The starting design is a 120-residue nanobody modelled against a bacterial methylated-DNA--protein-cysteine methyltransferase, a DNA repair protein. It lies across a surface of helices and loops, using all three CDRs and part of its framework.

Target sequence: MKNTFYYETLIGKITISDNVTHITNLNFGEVHLEDSNIVETKLIKEAYNQLNEYFNKEREQFELPLSPQGTEFQLKVWSALREIPYGETCSYKDIAIKVGNEKASRAVGMANNRNPIAIFVPCHRVIGANGKLVGYAGGLDIKEKLLEMEKYNG

Starting nanobody: QLQLVESGGGLVQPGGSLRLSCEASGFTVSGAAMGWYRQAPGKQRELVAVIFIGGTEIYADSVKGRFTISRDNAKNTVYLQMNSLRPEDTAIYYCAKDLTRLIEGQFYYWGKGTPVTVSS

In silico complex, binder last:
Amino acid sequence: MKNTFYYETLIGKITISDNVTHITNLNFGEVHLEDSNIVETKLIKEAYNQLNEYFNKEREQFELPLSPQGTEFQLKVWSALREIPYGETCSYKDIAIKVGNEKASRAVGMANNRNPIAIFVPCHRVIGANGKLVGYAGGLDIKEKLLEMEKYNG
Amino acid sequence: QLQLVESGGGLVQPGGSLRLSCEASGFTVSGAAMGWYRQAPGKQRELVAVIFIGGTEIYADSVKGRFTISRDNAKNTVYLQMNSLRPEDTAIYYCAKDLTRLIEGQFYYWGKGTPVTVSS
Repeated sequence: MKNTFYYETLIGKITISDNVTHITNLNFGEVHLEDSNIVETKLIKEAYNQLNEYFNKEREQFELPLSPQGTEFQLKVWSALREIPYGETCSYKDIAIKVGNEKASRAVGMANNRNPIAIFVPCHRVIGANGKLVGYAGGLDIKEKLLEMEKYNG
Repeated sequence: QLQLVESGGGLVQPGGSLRLSCEASGFTVSGAAMGWYRQAPGKQRELVAVIFIGGTEIYADSVKGRFTISRDNAKNTVYLQMNSLRPEDTAIYYCAKDLTRLIEGQFYYWGKGTPVTVSS
């Protein structure tokens, strides 16, 4: 069973989905998922509440059960992304080393782009050597906004 | 060091009740989302219940109405009250912190588990 709901946020409209017990998706824009109920579950509302706290600079870490769908390699990459602290960034090579294959930077970039749960799995915290190389699901404007918001504490 | 120690499991007949306990050290249970997972033989570990920092509780459909998660901040302990137990509830039950880790096994902070067997 899948559940989906939509919210207007300061970064625009977003779509949050769950499977009853775990968040499975956060997409930028209104994304229509087949075979999904349109309902604000307690879990989706909790996720949105935490996201609002994050935007209000009241939360730096998310405490949500996540279950993204992906290959074993993708899951390793996404798990490694969760270890990047708020306000910090890593290179694609840094993540490749962390997942045990230092020569897999390009594959890491591909996995990063296929992240189904934006923000909660912080793919925006991975940058290239030249700063804005890899596409971001919400566009580079959103990526820059998220990074700038996280850097404001100094 | 961060530790989670589960207890309270055992053998119980169908329809019976058990209260599982999870004593935490190295962090404060009131400052984290805490959960219970279970793993039956030959199956993947599944989420059973979560209590969030703000007090919101979620449950798997299979246990909703029968199980209750709670915490006692003074004892730094999380509980799972299990009522109306069924044979399909037979599993090793794990207390967990850091519910956002994505790879099963090595990335969630959890204890060694406490076995529950529901059998007549």

Numbering runs sequentially along each chain, without an antibody scheme. The binder's framework residue Leu47 rests on target Thr21, His22 and Pro65, and Ala33 of CDR1 sits against target Glu63. In CDR2, Phe52 covers target Leu43, Glu46 and Pro65, while Ile58 also meets Leu43. CDR3 lays Leu99, Thr100, Leu102 and Ile103 along the target's Leu64 to Pro68 loop and the helix that follows it.

All structures and binding effects here are computational estimates, and only experiments could confirm them. Each step is compared with the template, meaning the best design so far.

Step 1 makes the change Ile103→Glu in CDR3, where the isoleucine lies against target Leu75 and Ser79. The change is predicted to be deleterious. The glutamate finds no lasting partner, and binder Thr100 stops packing against target Arg82, although binder Asp61 gains contact with target Val20. A charge is probably a poor match for the partly nonpolar surface near Leu75.

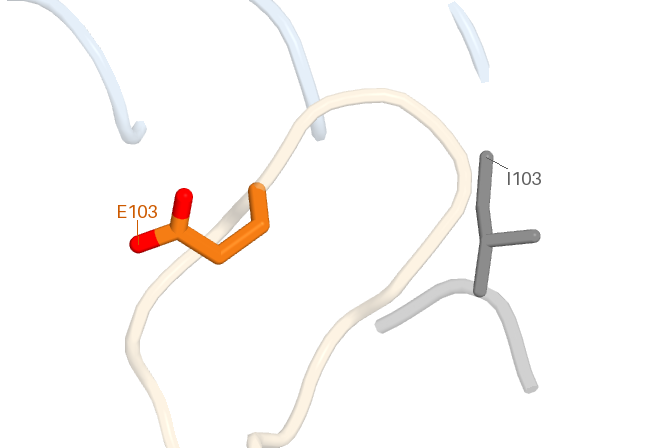
Ile103→Glu, with the old binder laid onto the new pose, the old side chain gray and the new one orange; target residues are blue in close-ups, but none is near enough to draw here. Only one of the repeated predictions is pictured each time, with dashes for its possible hydrogen bonds; a bond that most other predictions lack is treated as absent in the text.

Step 2 tries Ala33→Asn in CDR1, replacing a methyl group that touches target Glu63. This variant is predicted to bind far more weakly. It cannot be placed reliably on the target, so its contacts are unknown, but there may be too little room for an amide.

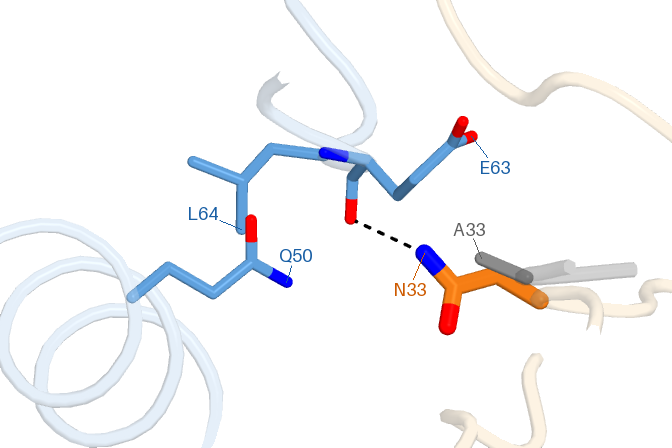
Ala33→Asn, shown with target Gln50, Glu63 and Leu64.

Step 3 returns to the isoleucine beside target Leu75 and Ser79 with Ile103→Thr. The change is predicted to improve binding and is carried forward. Threonine makes no persistent contact itself, but binder Thr56 gains a hydrogen bond to target Glu46, and binder Leu102 reaches target Arg82. Since glutamate also gives up the isoleucine's contacts, the difference may be that a small, uncharged residue lets the rest of the interface settle.

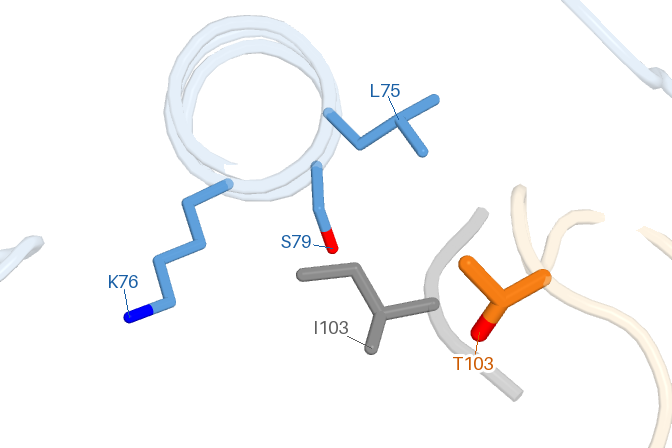
Ile103→Thr, shown with target Leu75, Lys76 and Ser79.

Step 4 introduces Leu102→Pro in CDR3. The leucine nestles among target Leu66, Pro68, Trp78, Ser79 and Arg82. Replacing it is predicted to weaken binding. Proline only grazes target Glu83, and its compact ring probably cannot fill the largely hydrophobic patch that leucine occupies in this pose.

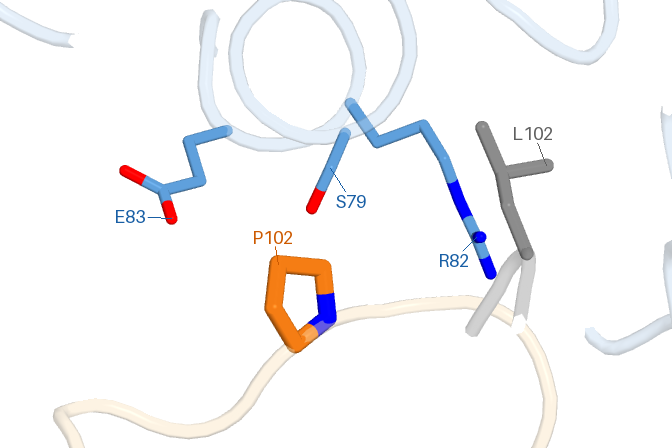
Leu102→Pro near target Ser79, Arg82 and Glu83, with the old binder laid onto the new pose.

Step 5, Phe52→Tyr, adds a hydroxyl to the CDR2 ring that covers target Leu43, Glu46 and Pro65. It is predicted to impair binding severely, and no dependable pose emerges. A buried hydroxyl needs both space and a hydrogen-bond partner, and this site may fail to supply one or the other.

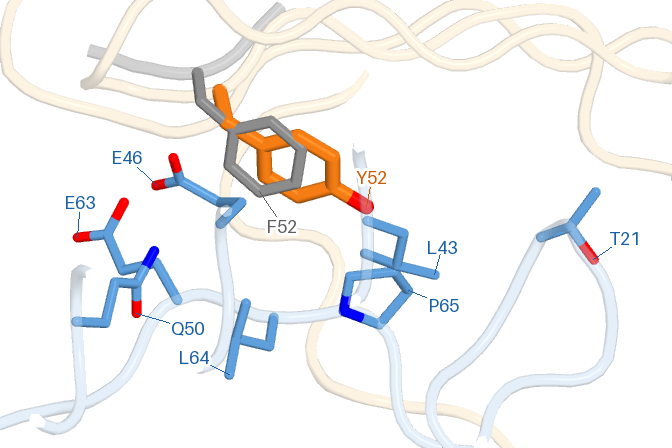
Phe52→Tyr among target residues including Leu43, Glu46, Leu64 and Pro65.

Step 6 combines Leu102→Met and Glu104→Ile in CDR3. The leucine occupies the patch around target Leu66 and Trp78, whereas the glutamate has no stable contact. Together they are predicted to be strongly deleterious. The methionine merely brushes target Ser79, as the isoleucine does Leu75. The nanobody also shifts, and its Ala33 leaves target Glu63. Lost leucine packing is a plausible cause, though this step alone cannot separate the two changes.

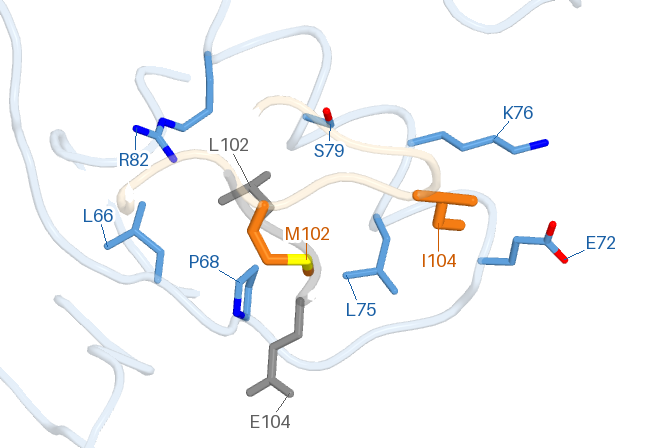
Leu102→Met and Glu104→Ile, with target residues including Leu66, Leu75, Ser79 and Arg82.

Step 7 makes Ala33→Tyr. In the template, this alanine both touches target Glu63 and hydrogen-bonds to it through the backbone. The variant is predicted to bind much more weakly, and its position on the target is uncertain. Asparagine and tyrosine fare alike despite their different shapes, which suggests that the close approach to Glu63 requires a small side chain.

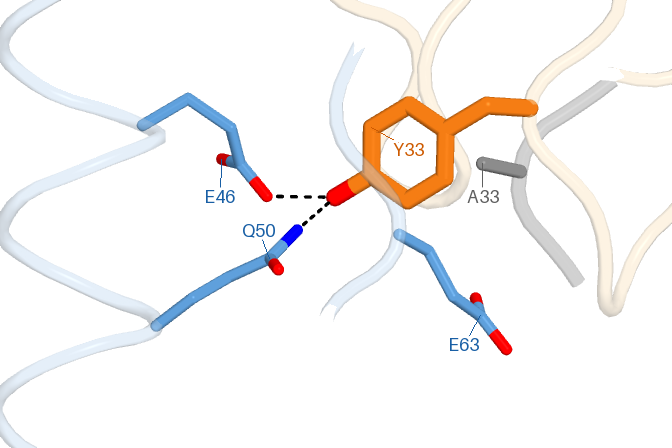
Ala33→Tyr, shown with target Glu46, Gln50 and Glu63.

Step 8 pairs Ile58→Leu in CDR2 with Leu102→Trp in CDR3. Ile58 contacts target Thr21, Lys42 and Leu43, and Leu102 still lies beside target Trp78. The pair is predicted to weaken binding greatly, leaving no trustworthy model of the complex. Tryptophan may be too large for the patch, or the altered branching at position 58 may fit badly. Neither change is tested alone.

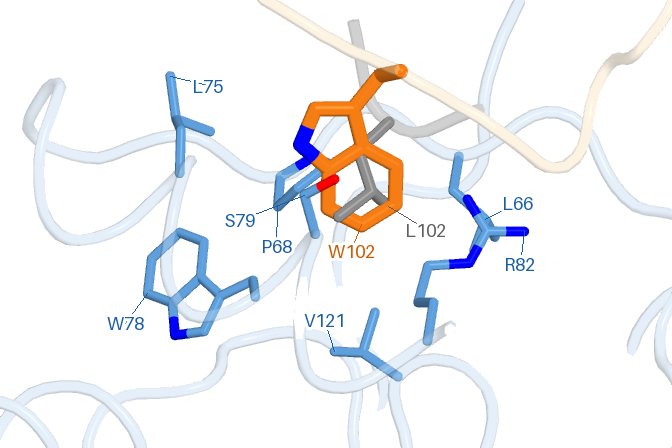
Leu102→Trp among target residues including Leu66, Pro68, Trp78 and Arg82.

Step 9 takes Leu102→Met by itself, again replacing the contacts with target Leu66, Pro68, Trp78, Ser79 and Arg82. It is predicted to impair binding. Methionine only skims Ser79 and Arg82. Binder Thr100 gains a hydrogen bond to the backbone of target Phe62, but binder Ala33 loses its hold on target Glu63, and binder Thr56 its bond to target Glu46. Leucine's branched shape therefore seems to matter in this pose. The penalty is smaller than in step 6, suggesting that Glu104→Ile adds harm there.

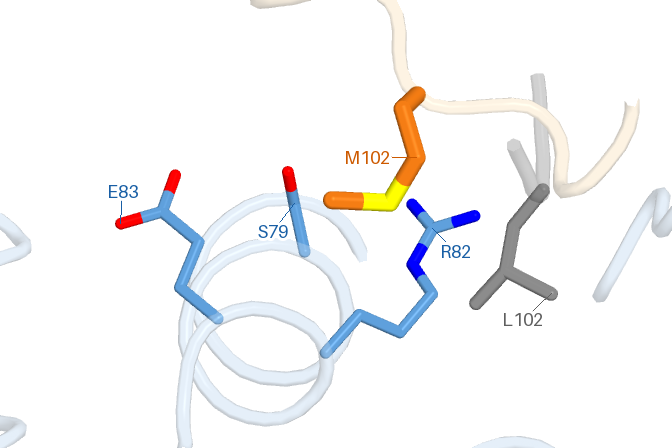
Leu102→Met near target Ser79, Arg82 and Glu83, with the old binder laid onto the new pose.

Step 10 tests Thr100→Asp in CDR3, at a residue whose backbone hydrogen-bonds to target Arg82. The change is predicted to be highly deleterious, and the variant has no well-defined pose. Aspartate might seem a natural partner for arginine, but target Glu63 is also nearby, and repulsion or the cost of burying a charge may dominate.

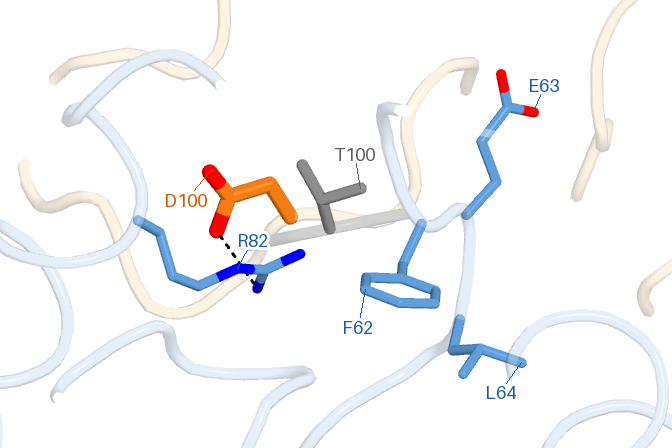
Thr100→Asp, shown with target Phe62, Glu63, Leu64 and Arg82.

Step 11 brings Asp98→Tyr to a CDR3 position with no consistent target contact. The variant is predicted to bind more tightly and becomes the template, retaining Thr103. The tyrosine lies against target Glu63, Leu64 and Pro65, and the pose shifts. Binder Thr100 now meets target Gln61 and Glu63, the backbone of binder Gly105 hydrogen-bonds to target Glu83, and binder Leu102 leaves target Pro68 and Ser79. The gain probably comes from covering the loop with a broad ring, perhaps helped by removing a negative charge near Glu63.

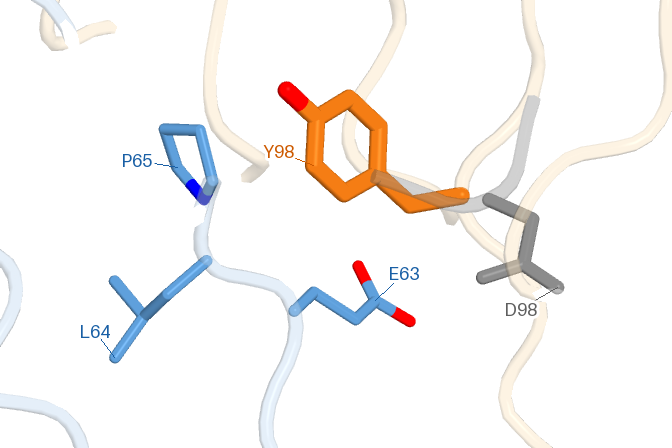
Asp98→Tyr, shown with target Glu63, Leu64 and Pro65.

Step 12 makes Gly105→Tyr at the CDR3 residue whose backbone now bonds to target Glu83. This is predicted to weaken binding sharply, and no reliable placement is found. Glycine permits close approaches and backbone angles that other residues resist, and either property could be needed here.

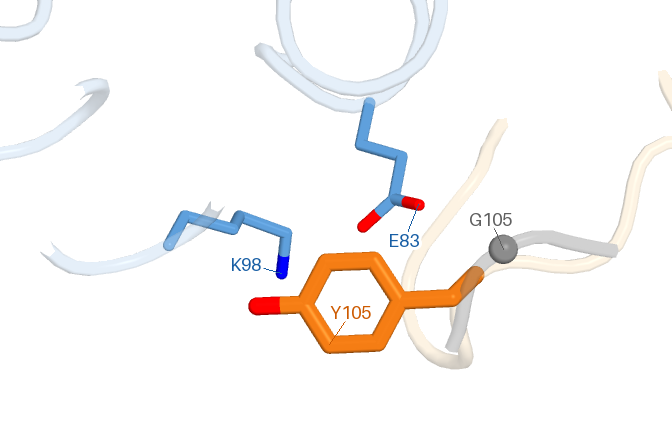
Gly105→Tyr near target Glu83 and Lys98, with the variant laid onto the earlier design's pose.

Step 13 joins Ile53→Arg in CDR2 with Leu102→Pro in CDR3. The isoleucine scarcely reaches target Glu63, while the leucine now rests on target Arg82 and Glu83. The pair is predicted to strengthen binding, and both changes enter the template. Arg53 forms a salt bridge with Glu63, despite lying near the like charge of target Arg59, and Pro102 lightly touches Arg82 and Glu83. The salt bridge is an attractive explanation, but neither change is isolated on this template. Proline may be more acceptable than in step 4 because the leucine has already left its hydrophobic patch.

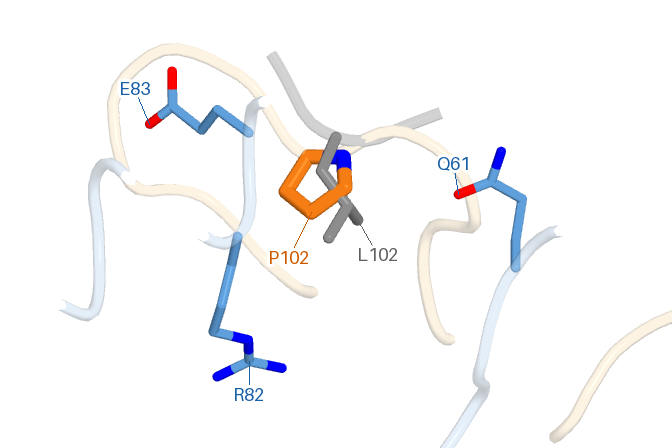
Leu102→Pro, shown with target Gln61, Arg82 and Glu83.

Step 14 tries Phe52→Arg, where the ring contacts target Leu43, Glu46, Leu64 and Pro65. The variant is predicted to bind far more weakly and cannot be positioned with confidence. Any attraction to Glu46 apparently fails to repay the loss of nonpolar packing. Taken with the tyrosine result, this points to a snug site that disfavors added length and polarity.

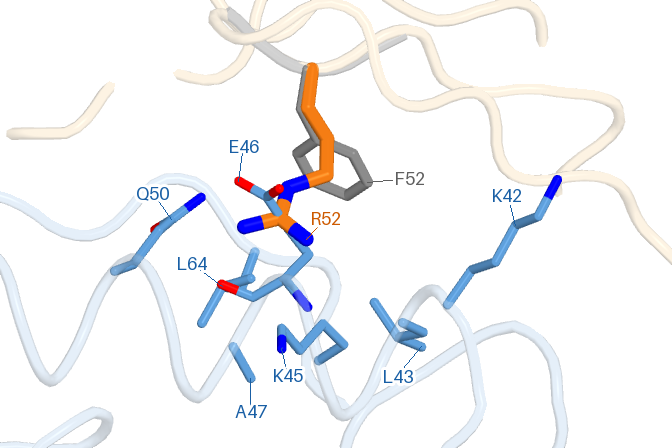
Phe52→Arg near target residues including Leu43, Glu46 and Leu64, with the variant laid onto the earlier design's pose.

Step 15 makes Gly31→Ser at a CDR1 position with no regular partner on the target. The change is predicted to be neutral and is not kept. Serine likewise makes no lasting contact, although binder Asp61 picks up target Val20. Position 31 probably lies outside the working interface.

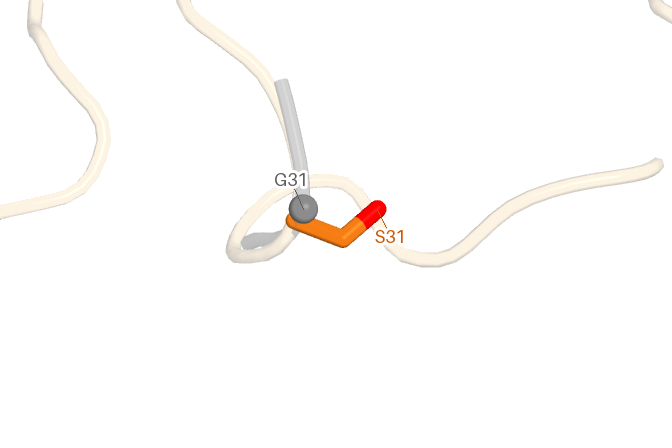
Gly31→Ser, with no target residue close enough to draw.

Step 16 introduces Ala32→Asp in CDR1, where the alanine makes only glancing contact with target Glu63. It is predicted to impair binding. The new carboxylate sits close to that of Glu63, and several contacts disappear: binder Phe52 with target Leu64, binder Thr56 with target Glu46, and binder Thr100 with target Gln61. Repulsion between the acids likely loosens the surrounding interface.

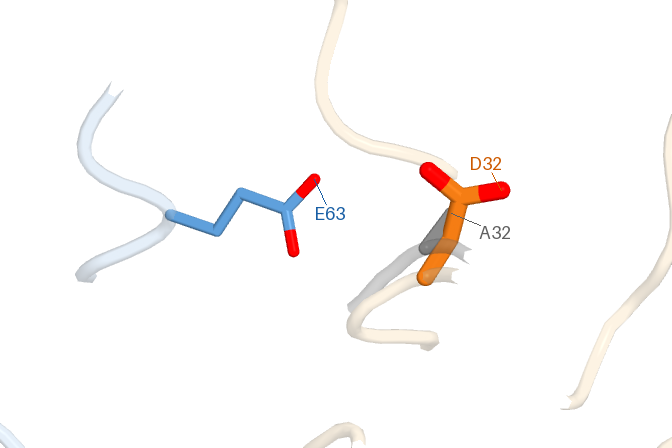
Ala32→Asp, shown with target Glu63.

The best design overall is the template from step 13, which carries Ile53→Arg, Asp98→Tyr, Leu102→Pro and Ile103→Thr. It is predicted to bind much more tightly than the start, and its interface is modelled with confidence.

Final nanobody: QLQLVESGGGLVQPGGSLRLSCEASGFTVSGAAMGWYRQAPGKQRELVAVIFRGGTEIYADSVKGRFTISRDNAKNTVYLQMNSLRPEDTAIYYCAKYLTRPTEGQFYYWGKGTPVTVSS

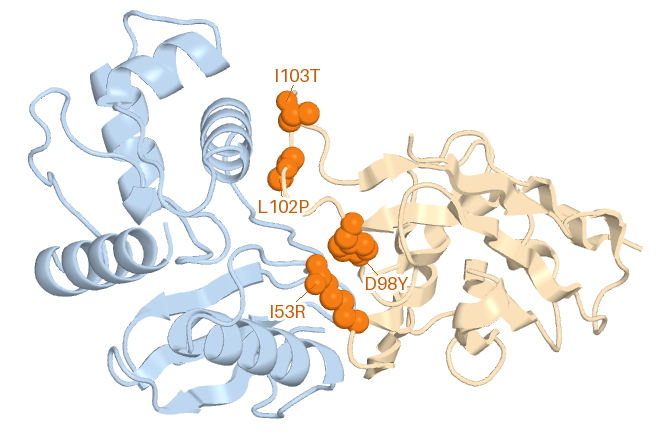
The whole final complex, with the target pale blue, the binder pale orange and the side chains that differ from the start as orange spheres.

The predictions favor a binder organized around the target's Glu63 to Pro65 loop and the neighboring helix bearing Leu43 and Glu46. On the binder, this means phenylalanine at 52 to span the two, tyrosine at 98 to cover the loop, and a small residue at 33 to fit against Glu63. Arginine at 53 complements that glutamate, though its benefit is seen only together with Pro102. Binder Leu47 and Ile58 add nonpolar packing, Thr56 bonds to target Glu46, and Thr100 rests on target Gln61 and Glu63. Farther along CDR3, the backbones of Glu104 and Gly105 hold target Glu83, Phe107 lies on target Ser79 and Arg82, and threonine is the preferred residue of those tried at 103.

The predictions disfavor acidic side chains at binder positions 32, 100 and 103, added bulk at 33 and 105, and polar or charged replacements for Phe52. What suits position 102 appears to depend on the pose: leucine is favored while it fills the patch by target Leu66 and Trp78, and proline is accommodated once CDR3 sits differently.